Client: What is the target, and where is the site?

Consultant: It is an acyl-CoA thioesterase from Actinomycetes, possibly one domain of it. The site spans a strand edge, a helix and nearby loops.

Client: The target sequence is MAFEAQIPMRWGDMDTYGHINNAVFVTYLEQARVAAFASRPTDQTGNRMLSSGIVVVEHTIRYRRQVPFSSTPLRAVLWIGEVKSASYTTHYELWNDSAQPPELAATASTILAPINFETGRPRRLTPEEREYLLSFTAPEGSD

The starting binder, 78 residues long, is GPPEAAARLKAFFARMKKDYQEELARRFRLSPDNALSVEEDGNRVTIRYRDVKTGRNVTITVVLDDDGRIAQLRVVFQ

Modelled complex:
Amino acid sequence: MAFEAQIPMRWGDMDTYGHINNAVFVTYLEQARVAAFASRPTDQTGNRMLSSGIVVVEHTIRYRRQVPFSSTPLRAVLWIGEVKSASYTTHYELWNDSAQPPELAATASTILAPINFETGRPRRLTPEEREYLLSFTAPEGSD
Amino acid sequence: GPPEAAARLKAFFARMKKDYQEELARRFRLSPDNALSVEEDGNRVTIRYRDVKTGRNVTITVVLDDDGRIAQLRVVFQ
């Protein structure tokens, strides 16, 4: 199932015209990932999966509509797309729920890669990590 | 980076809304002083630079709309 999180807008995120500055959205993507993976399971050795040594390889963000500042949080919908041996892609929809009807403000993707945290070198995802990531499926009707 | 990259980045920033320029520069530690190359293809600008904090090369691709706002952003960490 896709994950949903409520991402508060901060006063300092606002541009001079009362809209969220588009450059800030990278921070919202990070907050969505932190929320989605906060409850990641431990493996059989007691280590939390995907705990340390995950690096961002790439972000891509497409901005559909400007978002006015609001006390209503931005709604992030997050799922995992492609899972390769040594990387995975997180997809996002960012919704402005203060609009009626709610408006899709942005779509995004992040490519993430695990590293060995002691050496800093690339590592492969474990079968357990792969299975966990694949549990985050796209919302119905997404392409 | 080369003086040509610095000049091109300054010109690109002049087409962008100022608070977008300032936030982009701040969040990604991008300035004319650390730009390595700037390539334009219509409204798409690709900037390679060296992040002074991490020492890593970063590539940012920005597409601007007609109002000078960021319509698309891609960031690749080398």

How do they meet?

Consultant: The binder's fourth strand pairs with the target strand from V57 to Y63, while its second helix lies against target D15, T16 and the stretch from N21 to T27. All structures and rankings here are computed, with no experiment behind them.

Client: The first candidate is Y20->D, in that helix. How does it fare?

Consultant: It ranks far worse than the start, which remains the parent sequence. The tyrosine rests against target N21 and N22. The short aspartate loses that packing and sits near target D15, where like charges probably repel.

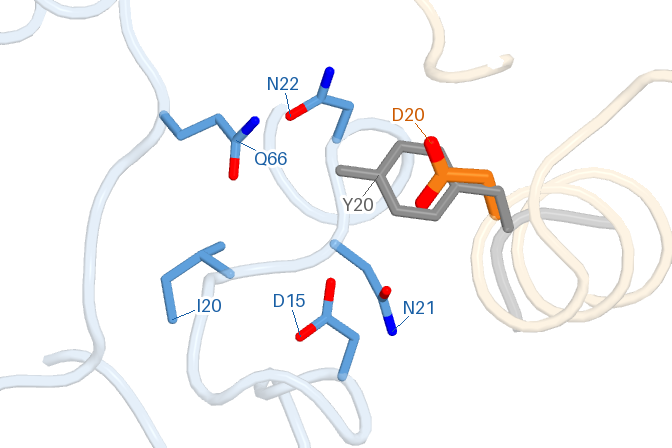
Y20->D near target D15, N21 and N22, with the old side chain gray, the new orange and target residues blue. In every panel, a dashed line is a polar contact in that particular model; the discussion ignores those that don't recur across predictions.

Client: What about E40->A in the first strand, with Q72->E and F77->Y in the fourth?

Consultant: This ranks better and becomes the parent sequence. Binder E72 keeps the glutamine's packing on target R62 and adds a salt bridge. Y77, like the phenylalanine, lies against target V56 and pairs with V57, while position 40 makes no lasting contact either way. The bridge may help, but no replacement is isolated.

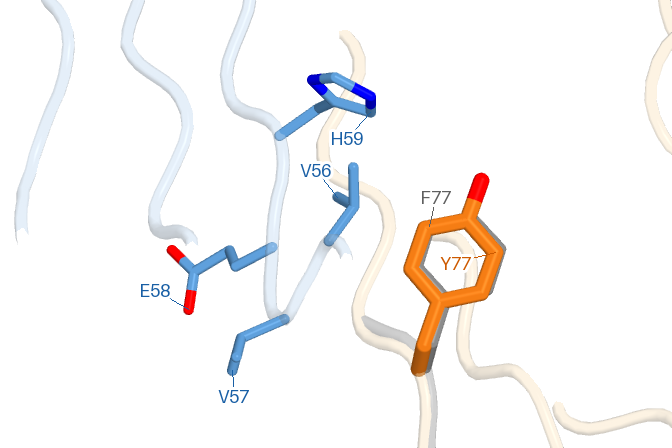
F77->Y beside target V56, V57, E58 and H59.

Client: And V75->H, within the pairing strand?

Consultant: That ranks worse. Both residues form backbone hydrogen bonds with target H59, so the contacts don't explain it. Valine's preference for strands may matter.

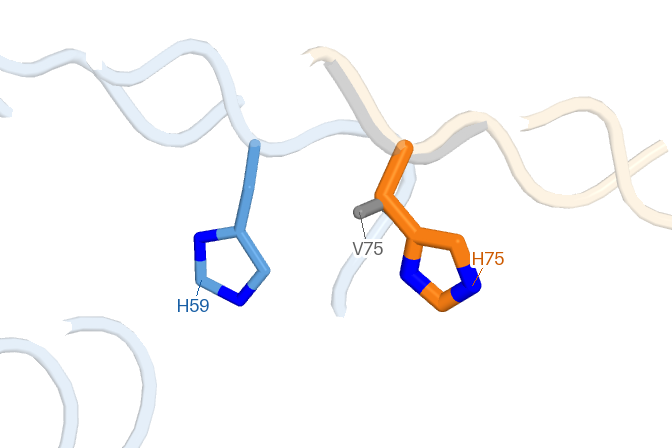
V75->H beside target H59.

Client: Suppose Y20->W and E23->D in the helix come with R74->E in the strand?

Consultant: The candidate ranks far worse, and its pose changes. W20 loses the tyrosine's contacts, while D23 gives up packing on target N21, A23 and V24 and lies near the like-charged D15. Position 74 trades a salt bridge with target E58 for one with R62. The blame cannot be divided.

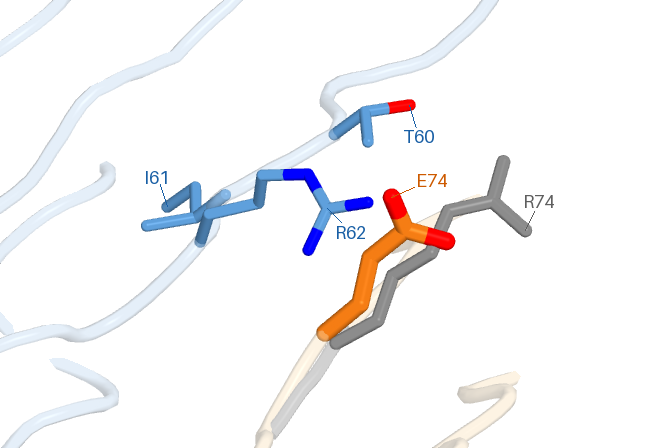
R74->E near target T60, I61 and R62, with the old binder overlaid on the new pose.

Client: How does L24->D do, also in the helix?

Consultant: Far worse than the parent sequence. The leucine touches target A23. The aspartate instead forms a salt bridge with target R10, and binder D19 loses contacts with target D15 and T16. Swapping a hydrophobic side chain for a charge seems to displace the helix.

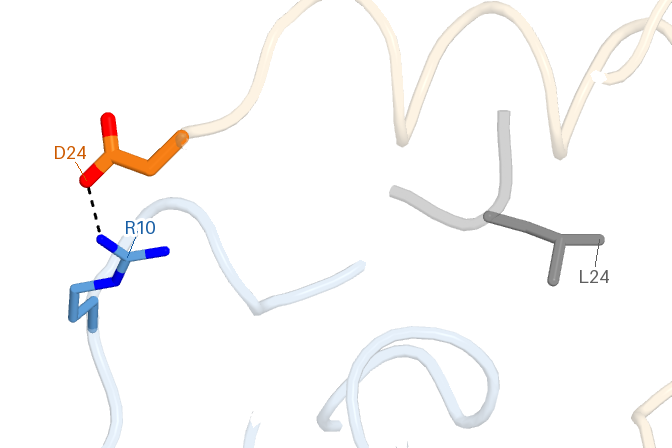
L24->D and target R10, with the old binder overlaid on the new pose.

Client: What happens with A40->E, E72->G and Y77->F?

Consultant: They rank far worse. Positions 40 and 77 regain their starting residues with unchanged contacts, but G72 loses both packing and salt bridge with target R62, only grazing I61 and Y63. Glycine is the likely culprit, since it offers no side chain and loosens strands.

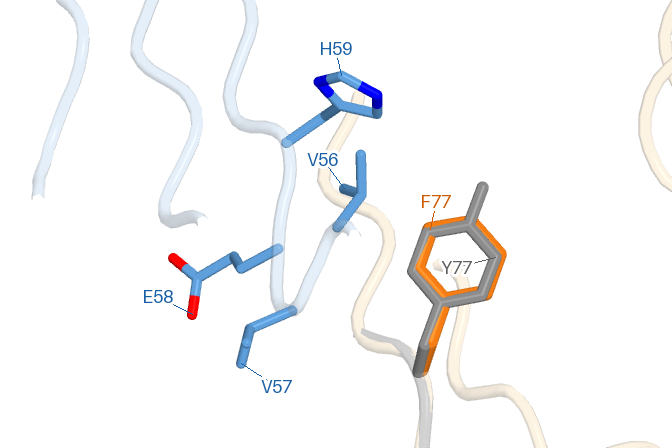
Y77->F beside target V56, V57, E58 and H59.

Client: Back in the helix, what about Y20->Q?

Consultant: It ranks better, and the parent sequence now carries it. Glutamine keeps the packing on target N22 and gives up N21. No new contact explains the gain, though a flexible polar side chain may suit this polar patch better than a bulky ring.

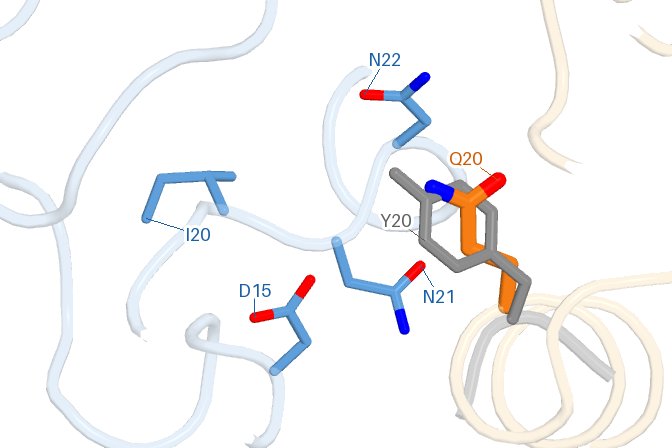
Y20->Q near target D15, N21 and N22.

Client: And R27->P, further along that helix?

Consultant: The ranking is far worse. Arginine lies across target V24 and V26 and hydrogen-bonds to T27 and the A23 backbone, whereas proline merely brushes A23. Binder D19, Q20 and E23 also lose contacts, suggesting that proline distorts the helix.

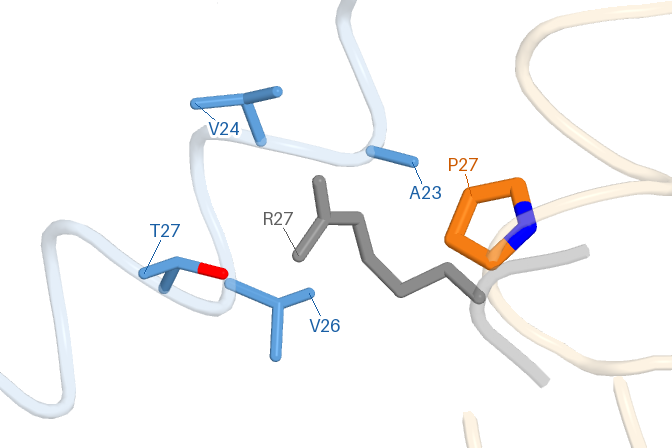
R27->P beside target A23, V24, V26 and T27.

Client: How about D19->N in the helix, with A71->M and R74->F in the strand?

Consultant: Together they rank far worse, with no reliable pose. In the parent sequence, D19 hydrogen-bonds to target T16, A71 pairs with Y63, and R74 forms a salt bridge with E58. Phenylalanine cannot supply that bridge, but any of the replacements could be responsible.

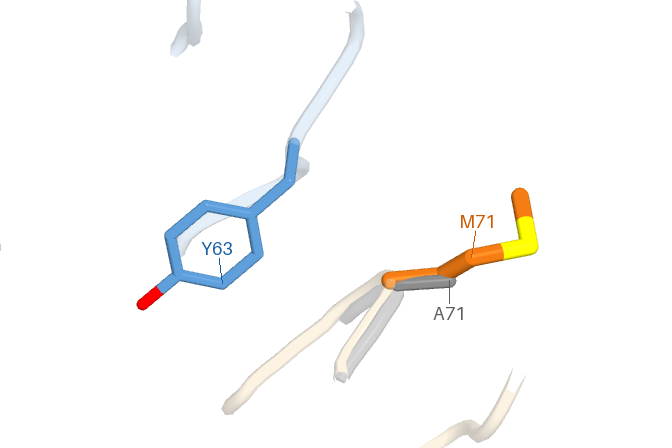
A71->M beside target Y63, with the variant overlaid on the earlier pose.

Client: What does Y77->H do at the strand's end?

Consultant: It ranks far worse, leaving the binder's placement uncertain. Tyrosine, like phenylalanine earlier, covers target V56 and pairs with V57. The smaller, more polar histidine is presumably a poor partner for the valine.

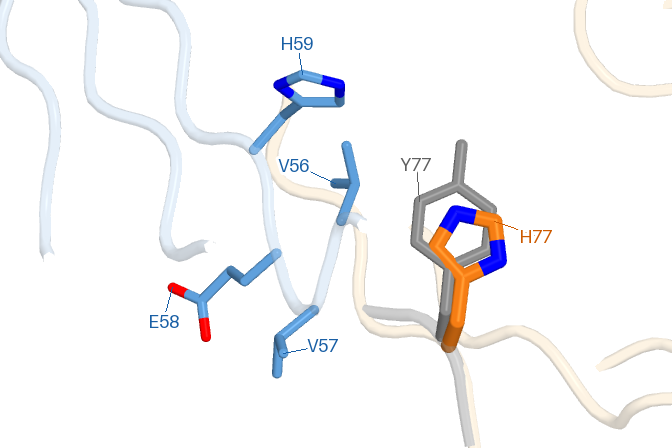
Y77->H near target V56, V57, E58 and H59, with the variant overlaid on the earlier pose.

Client: And L30->V, in the loop after the helix?

Consultant: This ranks about the same, so the parent sequence stays. Neither hydrophobic side chain makes steady contact with the target.

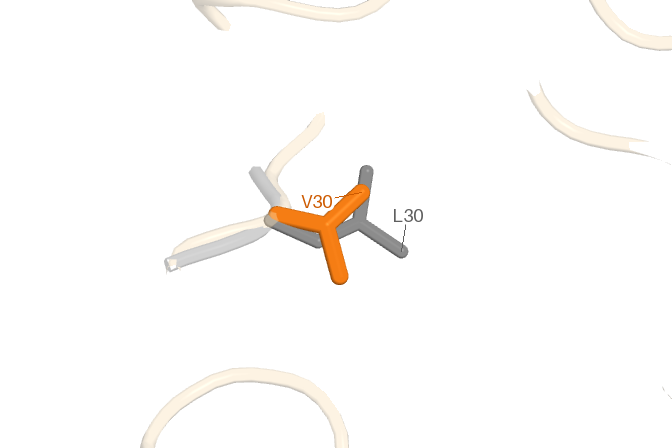
L30->V, with no target residue close enough to draw.

Client: What of F28->I in the helix, plus L73->A and V75->S in the strand?

Consultant: That candidate ranks far worse and has no dependable pose. Binder F28 normally rests on target V26, while L73 and V75 pair with I61 and H59. All these side chains shrink, which may undermine both the interface and the binder's fold.

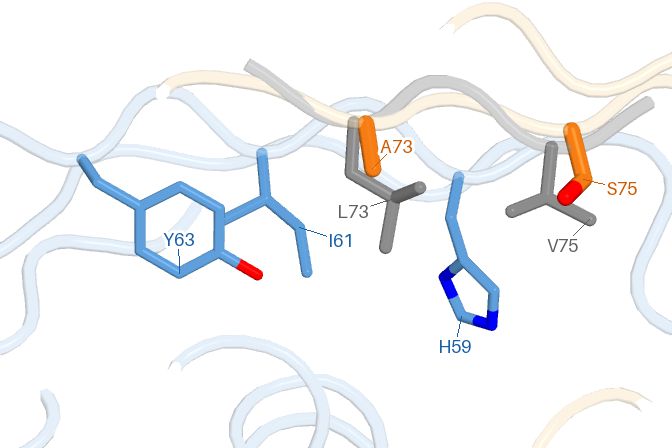
L73->A and V75->S near target H59, I61 and Y63, with the variant overlaid on the earlier pose.

Client: How does the helix take D19->M?

Consultant: The ranking is essentially unchanged, and the replacement is not kept. Methionine loses the hydrogen bonds to target T16 but packs against D15 and T16 and retains the backbone bond to N21. Packing, and one less negative charge near D15, may compensate.

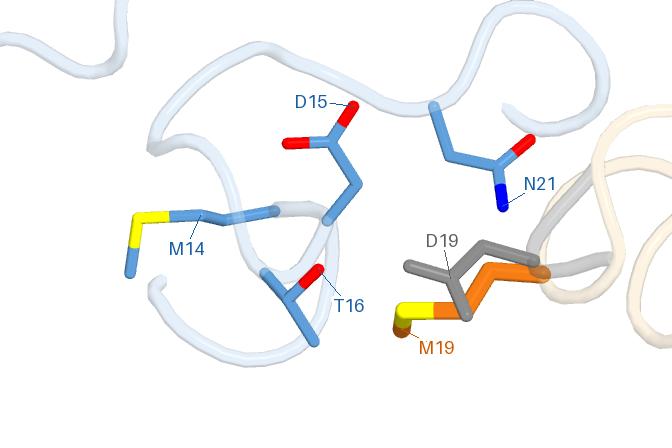
D19->M beside target M14, D15, T16 and N21.

Client: And R69->K, in the loop before the pairing strand?

Consultant: It ranks level with the parent sequence, which stands. Arginine leans on target Q66 and lysine hydrogen-bonds to it, so either long, positive side chain seems to serve.

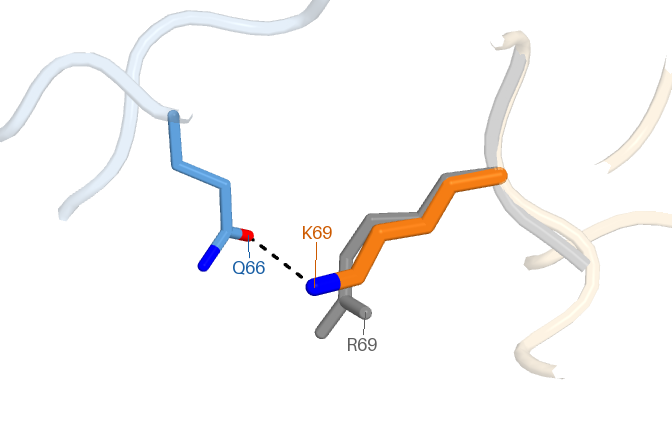
R69->K beside target Q66.

Client: What about E72->S in the strand?

Consultant: Serine ranks far worse. It still touches target R62 but loses the salt bridge, and it probably offers the long arginine too little surface.

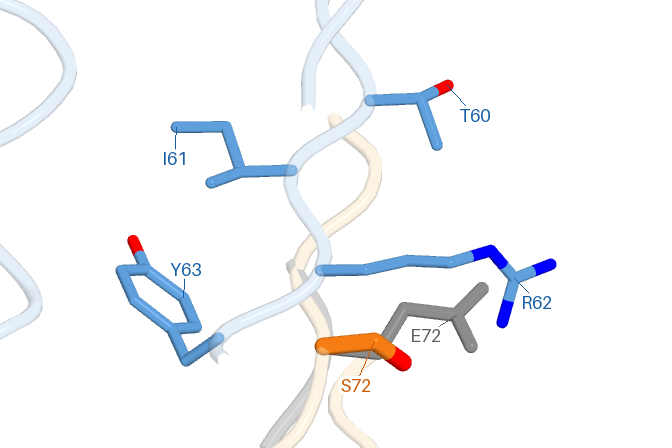
E72->S near target T60, I61, R62 and Y63.

Client: How does Q20->E compare, in the helix?

Consultant: It ranks about the same and is not carried forward. Glutamate adds packing on target N21 and hydrogen bonds to the N22 and A23 backbone. Binder K17 and R69 gain salt bridges with target D15, while D19 loses its bond to N21. Since glutamate is tolerated, aspartate's trouble here probably involves short reach rather than charge alone.

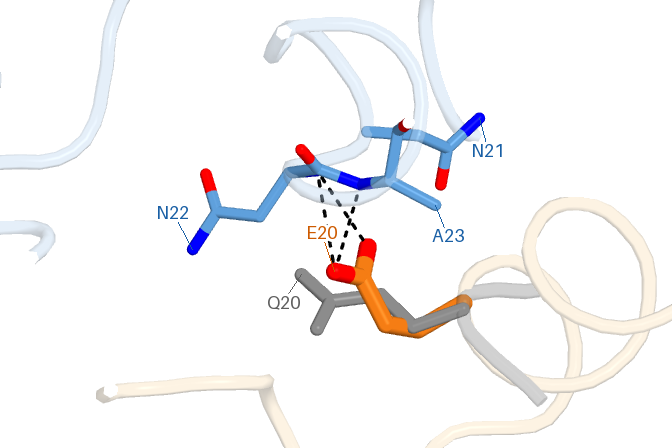
Q20->E beside target N21, N22 and A23.

Client: And I70->F in the loop, with A71->S and E72->K in the strand?

Consultant: The combination ranks on a par with the parent sequence, which is retained. F70 keeps the isoleucine's contacts and adds packing on target N22 and A23, and S71 still pairs with Y63. K72 rests on target R62 despite their like charges. The bridge is therefore dispensable in this setting, though the new packing may offset its loss.

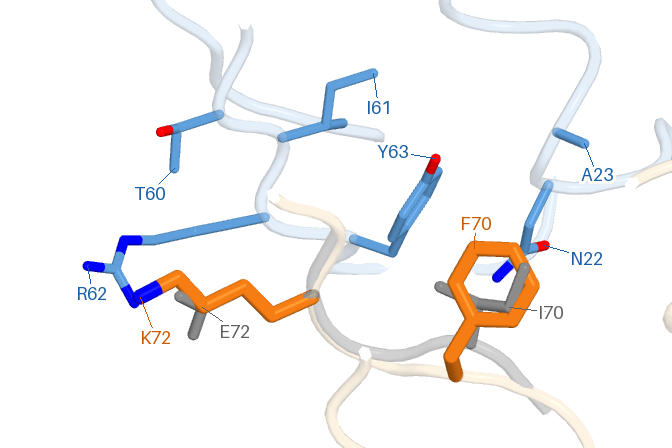
I70->F and E72->K near target N22, A23, R62 and Y63.

Client: Which design comes out best overall?

Consultant: The one carrying Y20->Q, E40->A, Q72->E and F77->Y. It ranks better than the start and has a confidently predicted interface. Its sequence is GPPEAAARLKAFFARMKKDQQEELARRFRLSPDNALSVEADGNRVTIRYRDVKTGRNVTITVVLDDDGRIAELRVVYQ

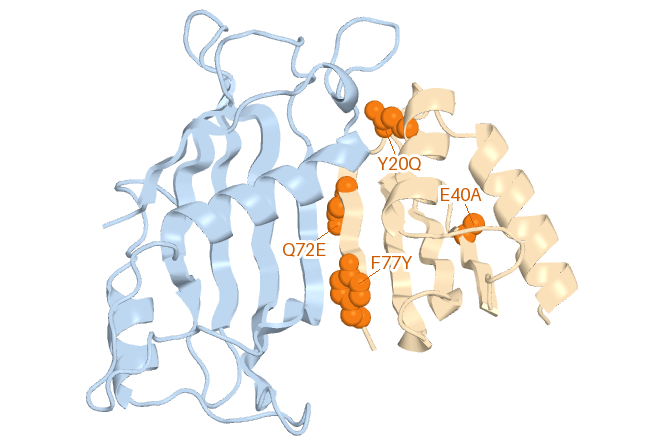
The final complex, with the target pale blue, the binder pale orange and side chains that differ from the start as orange spheres.

Client: So what does this target want from a binder?

Consultant: The predictions favor a strand that pairs through binder positions 71, 73, 75 and 77 with target Y63, I61, H59 and V57. They prefer valine over histidine at 75, and tyrosine or phenylalanine at 77 to cover target V56. Position 72 appears to need a long side chain against target R62, with glutamate the choice in the best design. That design also keeps R74 opposite target E58, and L73 and F28, though none of these is varied alone.

In the helix, the predictions favor glutamine or glutamate at 20 beside target N22, leucine over aspartate at 24, and arginine at 27 reaching target V24, V26 and T27. Positions 19, 30 and 69 allow some variation. They argue against aspartate at 20, proline at 27, glycine or serine at 72, histidine at 77, and shrinking several hydrophobic side chains at once.